The target was the gp53-like domain-containing protein from Megamonas funiformis.

Target sequence: MFHSPHCSHNRQWGNNNGQGSYSRKVYSFPVAYSSAVYMMSANPKGNVGTGATKNAHSANVESLTQFSISVGEHSSMFWFSIGK

Starting minibinder sequence: SKDDELMNRSVSENFRRLDERLPKAKNPTERLAVIRRVGREVVAFFEAEDPSYRNSPAMNFLRVLIKTLAAMAEAEYRAAKARGEKFDEALLNQ

Predicted structure:
Amino acid sequence: MFHSPHCSHNRQWGNNNGQGSYSRKVYSFPVAYSSAVYMMSANPKGNVGTGATKNAHSANVESLTQFSISVGEHSSMFWFSIGK
Amino acid sequence: SKDDELMNRSVSENFRRLDERLPKAKNPTERLAVIRRVGREVVAFFEAEDPSYRNSPAMNFLRVLIKTLAAMAEAEYRAAKARGEKFDEALLNQ
């Protein structure tokens, strides 16, 4: 869990410990943001191949308390967010 | 894991340096320059510690994080310019 002492209210990051390939999974921020999420990103933990469907991914803000990660075949992701 | 630890260390170091320097920046140009400079410093620091880190998943993630932070700062800078604010842009020539 990657929150406080250095990022409890304006930045958070971590990993998803894998999820099912070709799936969307919802996660809770370790610490809820109070007013906004300005940026949400996820990136593969391994070498990214050249195939678009293998490395397809997105991260989306669901609320001040939750985000989602959608993946193609490569399912292990680092993520980060910035908010307030 | 070892790569998770490197990710935590490198992201933490990047933000530690930003927390020290960003409050001193007075305008969008200085903020963008600080983000870019800190990013280069942190990448160089970890790659000097161990050159095998260069292509690691953690360092690739850090590079994406730095680019994302810079993009956010650049958007702020462009918005300020669109409002008519004027800046000394010499710092952007790095």

All structures and outcomes here were computed predictions, and none was tested by experiment.

## Trial 1: Phe15

Introducing leucine in place of the binder's Phe15 was predicted to leave binding intact. From the first helix, leucine kept the ring's contacts with target Arg11 and Trp13 and also reached Phe80, suggesting that a nonaromatic hydrophobic side chain could serve here. The starting design remained the template.

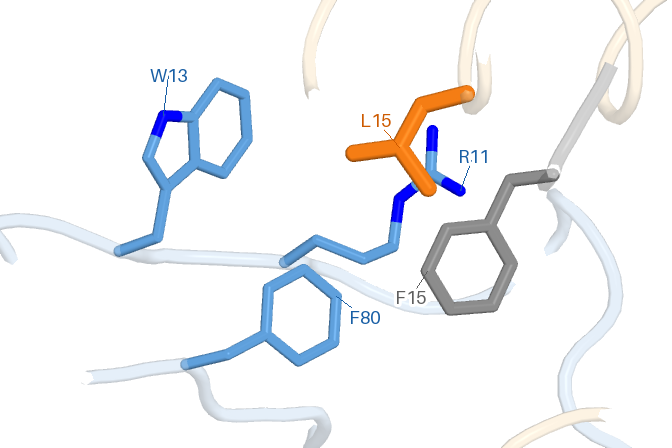
Leucine in place of Phe15 near target Arg11, Trp13 and Phe80, with the old side chain gray, the new one orange and target residues blue. Only one of the repeated predictions is pictured each time, with dashes for its possible hydrogen bonds; a bond that most other predictions lack is treated as absent in the text.

## Trial 2: Phe61

Leucine in place of Phe61, in the binder's third helix, was modelled as affinity-reducing. The ring had rested against target Asn43, Phe78, Trp79 and Phe80, whereas leucine kept only Phe78. The binder shifted, and its Pro57 lost target Lys45. Leucine probably could not cover the same broad surface, and the swap was dropped.

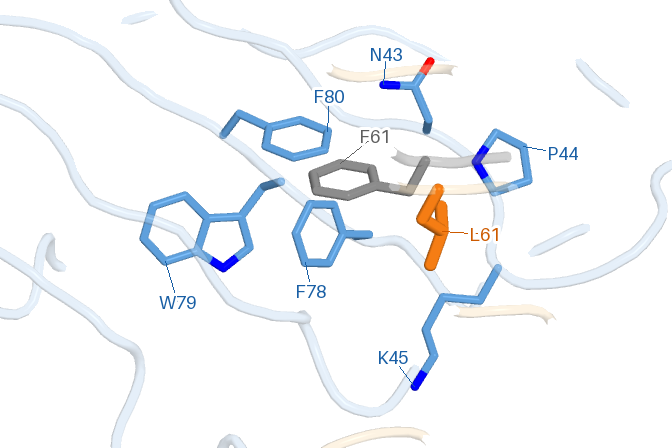
Leucine in place of Phe61 near target Asn43, Phe78, Trp79 and Phe80.

## Trial 3: Met72

Isoleucine in place of Met72 left the binder no more or less sticky in the prediction. Methionine had touched target Met39 and Ile82, while the shorter isoleucine made no lasting contact, so those interactions appeared dispensable. The template kept methionine.

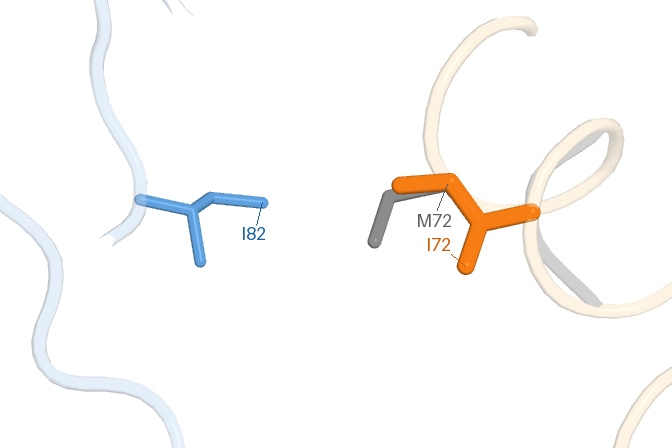
Isoleucine in place of Met72 near target Ile82, with the old binder overlaid on the new pose.

## Trial 4: Val64

Proline in place of Val64 was neutral for predicted binding. Valine's contact with target Asn43 disappeared at no evident cost. Proline usually disturbs a helix, and the contacts did not explain why it was tolerated. The swap was not kept.

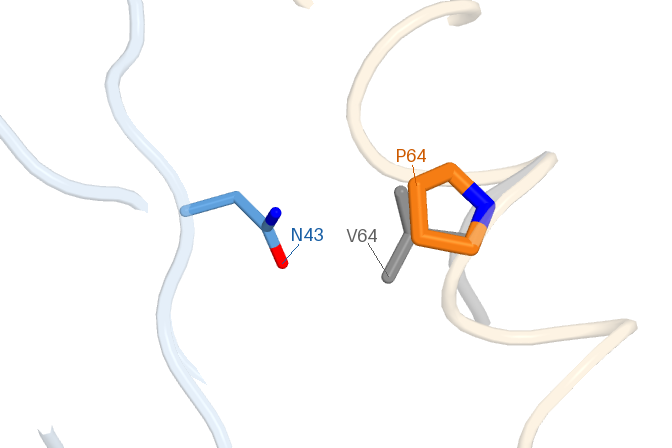
Proline in place of Val64 near target Asn43.

## Trial 5: Ser12

The variant with tyrosine in place of Ser12 was no different from the template in computed binding. Serine had only grazed target Trp13, and the much larger tyrosine merely brushed Trp13 and Ser4, apparently burying little more surface. Serine stayed.

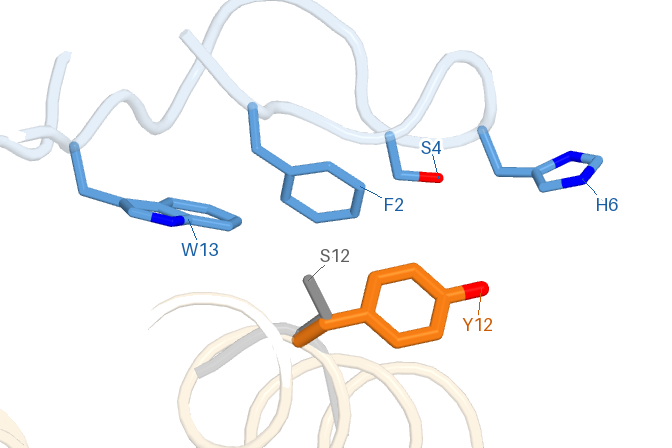
Tyrosine in place of Ser12 near target Phe2, Ser4, His6 and Trp13.

## Trial 6: Met7

Introducing phenylalanine in place of Met7 was predicted to raise binding. The ring kept methionine's contacts with target Trp13 and Phe78, though not Gly14, and a rigid aromatic group plausibly suited those aromatic neighbors better than a flexible chain. Binder Val11, Ala58 and Phe61 gained contacts with target Phe80, Phe78 and Ser41, respectively. Binder Asp4 lost its hydrogen bond to target Asn15, and binder Val64 parted from target Asn43. This variant became the template.

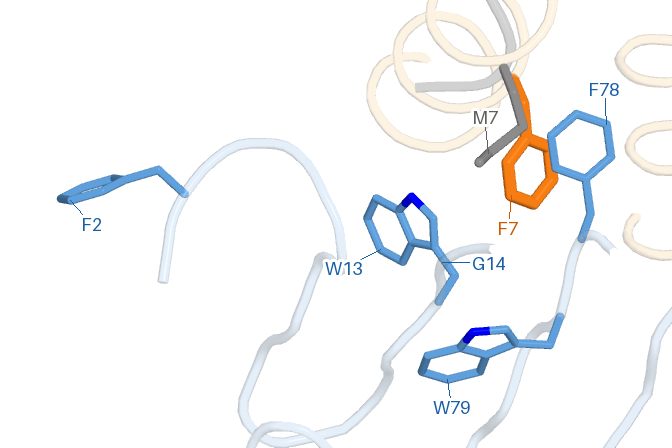
Phenylalanine in place of Met7 near target Trp13, Gly14 and Phe78.

## Trial 7: Val11

Lysine in place of Val11 was modelled as strongly affinity-reducing. Valine had nestled against target Trp13 and Phe80, but the variant could not be placed reliably on the target. A long, charged side chain probably fitted poorly against these rings, where it would have to shed water. Valine stayed.

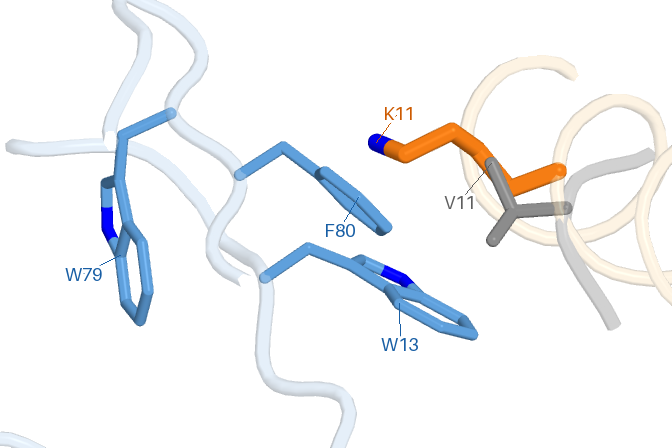
Lysine in place of Val11, with target Trp13, Trp79 and Phe80.

## Trial 8: Asp3 and Met72

Alanine in place of Asp3 and phenylalanine in place of Met72 together left the binder's predicted stickiness about the same. Alanine only skimmed target Phe78, against which aspartate had rested. Phenylalanine settled against target Met39, where methionine had been in faint contact with Tyr38, Met39 and Ile82. The effects may have been small or offsetting, and neither swap was kept.

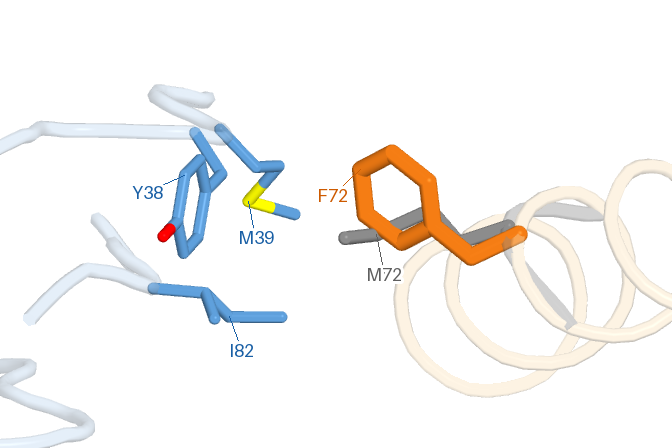
Phenylalanine in place of Met72 near target Tyr38, Met39 and Ile82.

## Trial 9: Asp4

Methionine in place of Asp4 was highly unfavorable for predicted binding. A salt bridge to target Lys45 gave way to contacts with Gly14 and Asn15, and binder Val11 and Phe61 lost target Phe80 and Ser41, respectively. The charge pair may have held the first helix in position in a way that nonpolar contact could not. The template kept aspartate.

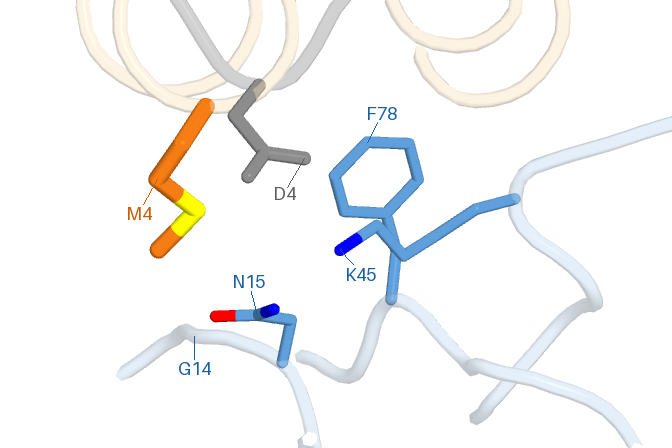
Methionine in place of Asp4 near target Gly14, Asn15, Lys45 and Phe78.

## Trial 10: Val11

The variant with threonine in place of Val11 was expected to bind about as well as the template. Threonine, which shares valine's size and branching, preserved the contacts with target Trp13 and Phe80. Set beside the lysine result, this suggested that the site accepted some polarity in a compact, uncharged side chain. The template was unchanged.

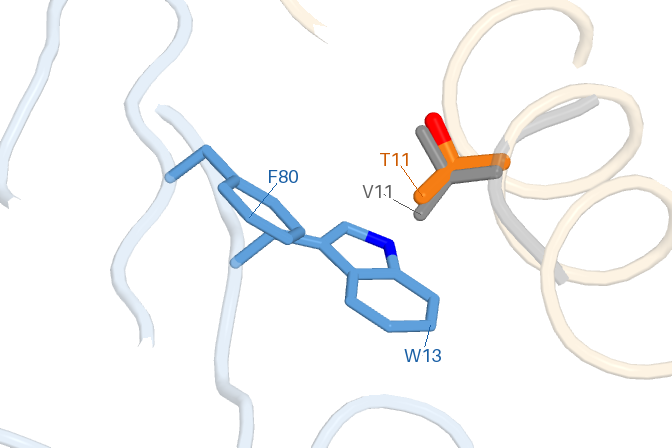
Threonine in place of Val11 near target Trp13 and Phe80.

## Trial 11: Asp4 and Asp19

Introducing tryptophan in place of Asp4 and serine in place of Asp19 was predicted to lower binding sharply. Their respective salt bridges to target Lys45 and Arg11 vanished. Tryptophan lay against target Trp13, Gly14 and Phe78, while serine hardly reached target Cys7. Added aromatic contact seemingly could not replace the charge pairs, although the cost of each swap was not separable. Both were dropped.

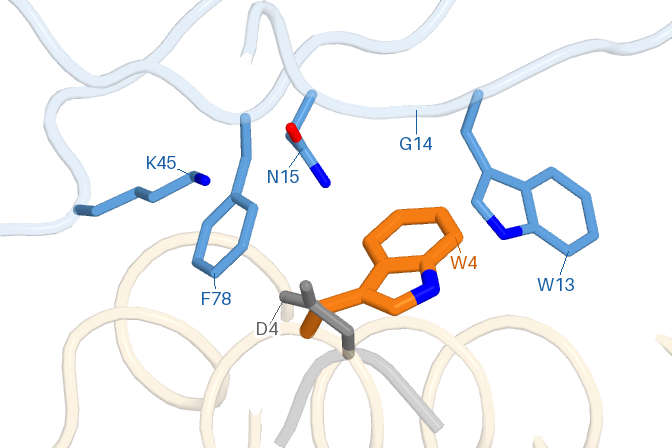
Tryptophan in place of Asp4 near target Trp13, Gly14, Lys45 and Phe78.

## Trial 12: Asn8 and Leu65

Aspartate in place of Asn8, together with isoleucine in place of Leu65, was modelled as affinity-enhancing. Position 8 still formed a hydrogen bond with target Trp13, and position 65 still leaned on target Phe80. These unchanged partners did not explain the gain, and this trial alone could not assign it to either swap. Both entered the template.

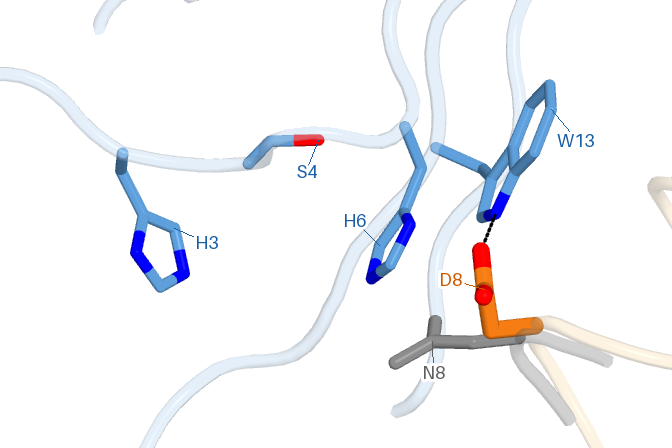
Aspartate in place of Asn8 near target His3, Ser4, His6 and Trp13.

## Trial 13: Phe7 and Asn55

Tryptophan in place of Phe7 and tyrosine in place of Asn55 rendered the binder far less sticky in the prediction. Phe7 had sat against target Trp13 and Phe78, while Asn55, in a binder loop, had no regular partner. No dependable binding arrangement emerged for the variant. Tryptophan may have been too bulky, but the loop swap could also have been responsible. Neither was kept.

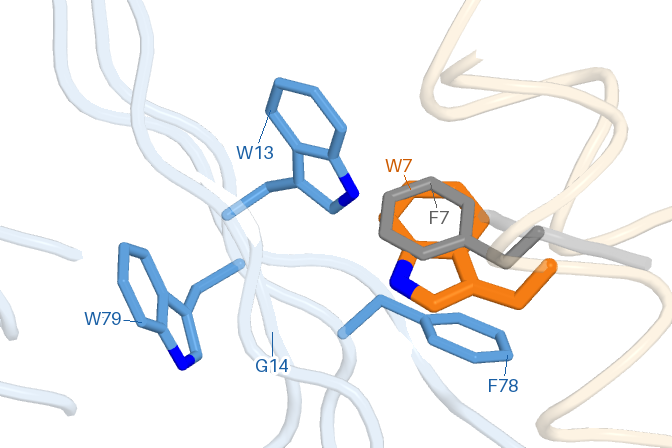
Tryptophan in place of Phe7, with target Trp13, Gly14, Phe78 and Trp79.

## Trial 14: Asp19

Glutamate in place of Asp19 was neutral for computed binding. The salt bridge with target Arg11 survived, probably because the flexible arginine could accommodate either length of acidic side chain. Aspartate stayed in the template.

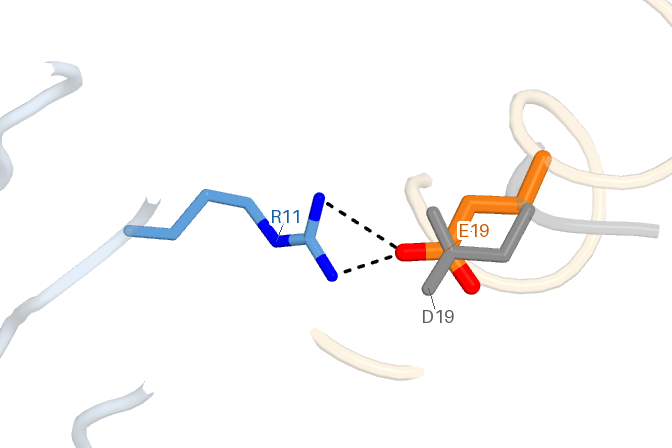
Glutamate in place of Asp19 near target Arg11.

## Trial 15: Asp8

The variant with asparagine in place of Asp8 roughly matched the template in predicted binding. Either residue formed the hydrogen bond to target Trp13, so a charge seemed unnecessary. Because this reversal left binder Ile65 in place, it pointed to isoleucine as the likelier source of the gain in trial 12. The template retained Asp8.

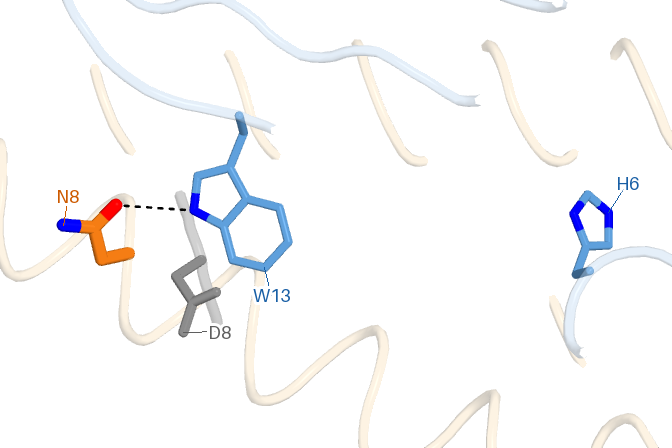
Asparagine in place of Asp8 near target His6 and Trp13.

## Trial 16: Phe15

Introducing glutamine in place of Phe15 was predicted to lower binding. In this template the ring touched target Arg11 and Phe80. Glutamine stayed against Arg11 and added a hydrogen bond to it, but lost Phe80. Since leucine had been tolerated earlier, hydrophobic cover appeared more valuable here than a new polar bond. The swap was dropped.

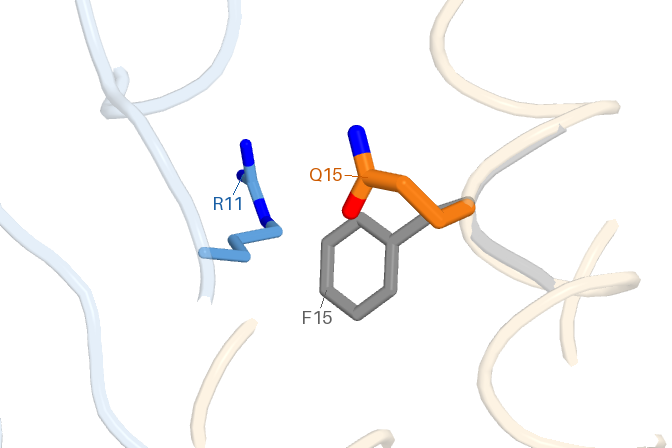
Glutamine in place of Phe15 near target Arg11, with the old binder overlaid on the new pose.

## Trial 17: Phe61 and Leu69

Lysines in place of Phe61 and Leu69 were modelled as severely affinity-reducing. Phe61 had spanned target Ser41 to Asn43 and Phe78 to Phe80, while Leu69 had only brushed target Ile82. The variant's position on the target was uncertain. Trading the central ring for a charge was a plausible cause, though the paired swaps left that unproven. Neither was carried forward.

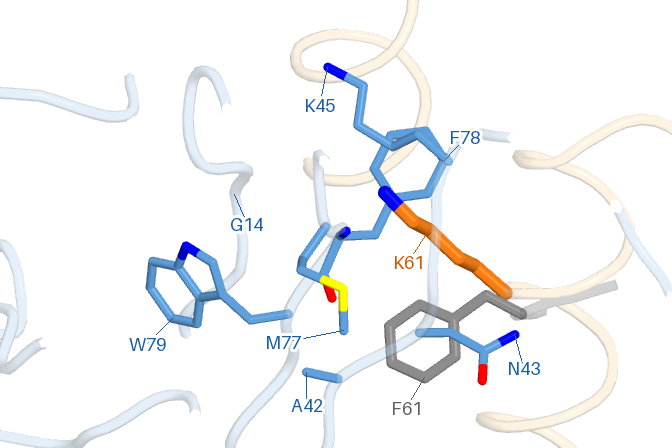
Lysine in place of Phe61, overlaid on the earlier design's pose, near target Ala42, Asn43, Phe78 and Trp79.

## Trial 18: Asp3

Glutamate in place of Asp3 made no real difference to predicted stickiness. The longer acid still rested on target Phe78. Elsewhere, binder Met72 gained target Ile82 and binder Val11 lost target Phe80, with no apparent net effect. The template kept aspartate.

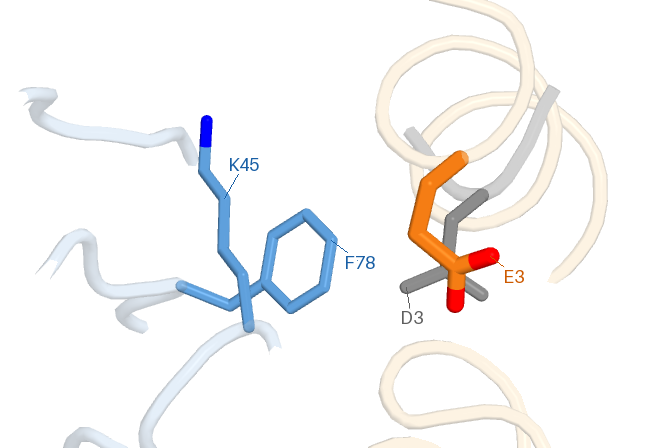
Glutamate in place of Asp3 near target Lys45 and Phe78.

## Trial 19: Asp8 and Phe61

Glutamine in place of Asp8, combined with leucine in place of Phe61, was very unfavorable for predicted binding. Glutamine kept the hydrogen bond to target Trp13 and also lay against it. Leucine held target Asn43 and Phe78 but lost Ser41, Ala42, Trp79 and Phe80, and the binder shifted. This echoed trial 2, although glutamine may have added to the loss. Both swaps were dropped.

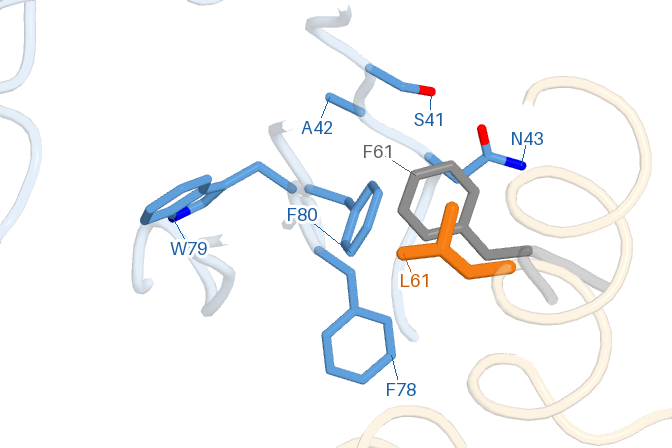
Leucine in place of Phe61 near target Ser41 to Asn43 and Phe78 to Phe80.

## The final design

The best design came from trial 12 and carried phenylalanine in place of Met7, aspartate in place of Asn8 and isoleucine in place of Leu65. It was predicted to bind far better than the start, with a confidently modelled interface.

Final sequence: SKDDELFDRSVSENFRRLDERLPKAKNPTERLAVIRRVGREVVAFFEAEDPSYRNSPAMNFLRVIIKTLAAMAEAEYRAAKARGEKFDEALLNQ

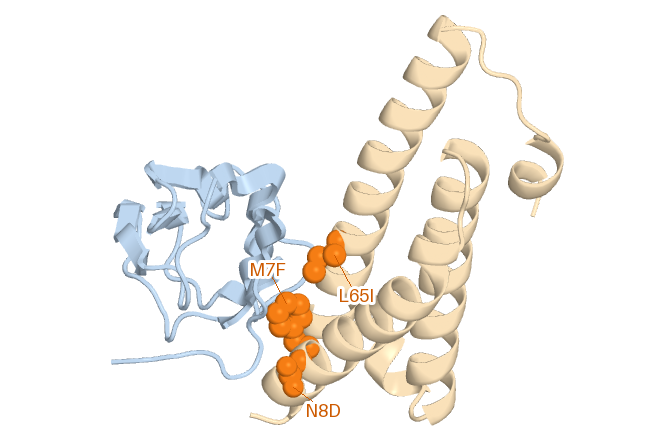
The final complex, with the target pale blue, the binder pale orange and side chains that differed from the start as orange spheres.

## What the predictions favored

The predictions favored a binder whose first and third helices covered the target's aromatic strand residues Trp13, Phe78 and Phe80 with closely fitting hydrophobic groups. On the binder, that meant phenylalanine at positions 7 and 61, compact valine or threonine at 11, phenylalanine or leucine at 15, and probably isoleucine at 65.

Around that core, the favored designs paired binder Asp4 with target Lys45 and offered target Trp13 a hydrogen bond from aspartate or asparagine at position 8. They also kept an acid at 19 for target Arg11, though its removal was never tested alone. Binder positions 3, 12, 64 and 72 tolerated the swaps tried, without gain.

The predictions argued against leucine at 61, lysine at 11, glutamine at 15 and exchanging the Asp4 salt bridge for hydrophobic contact. Tryptophan at 7 and lysine at 61 also looked worth avoiding, although each was seen only alongside another swap.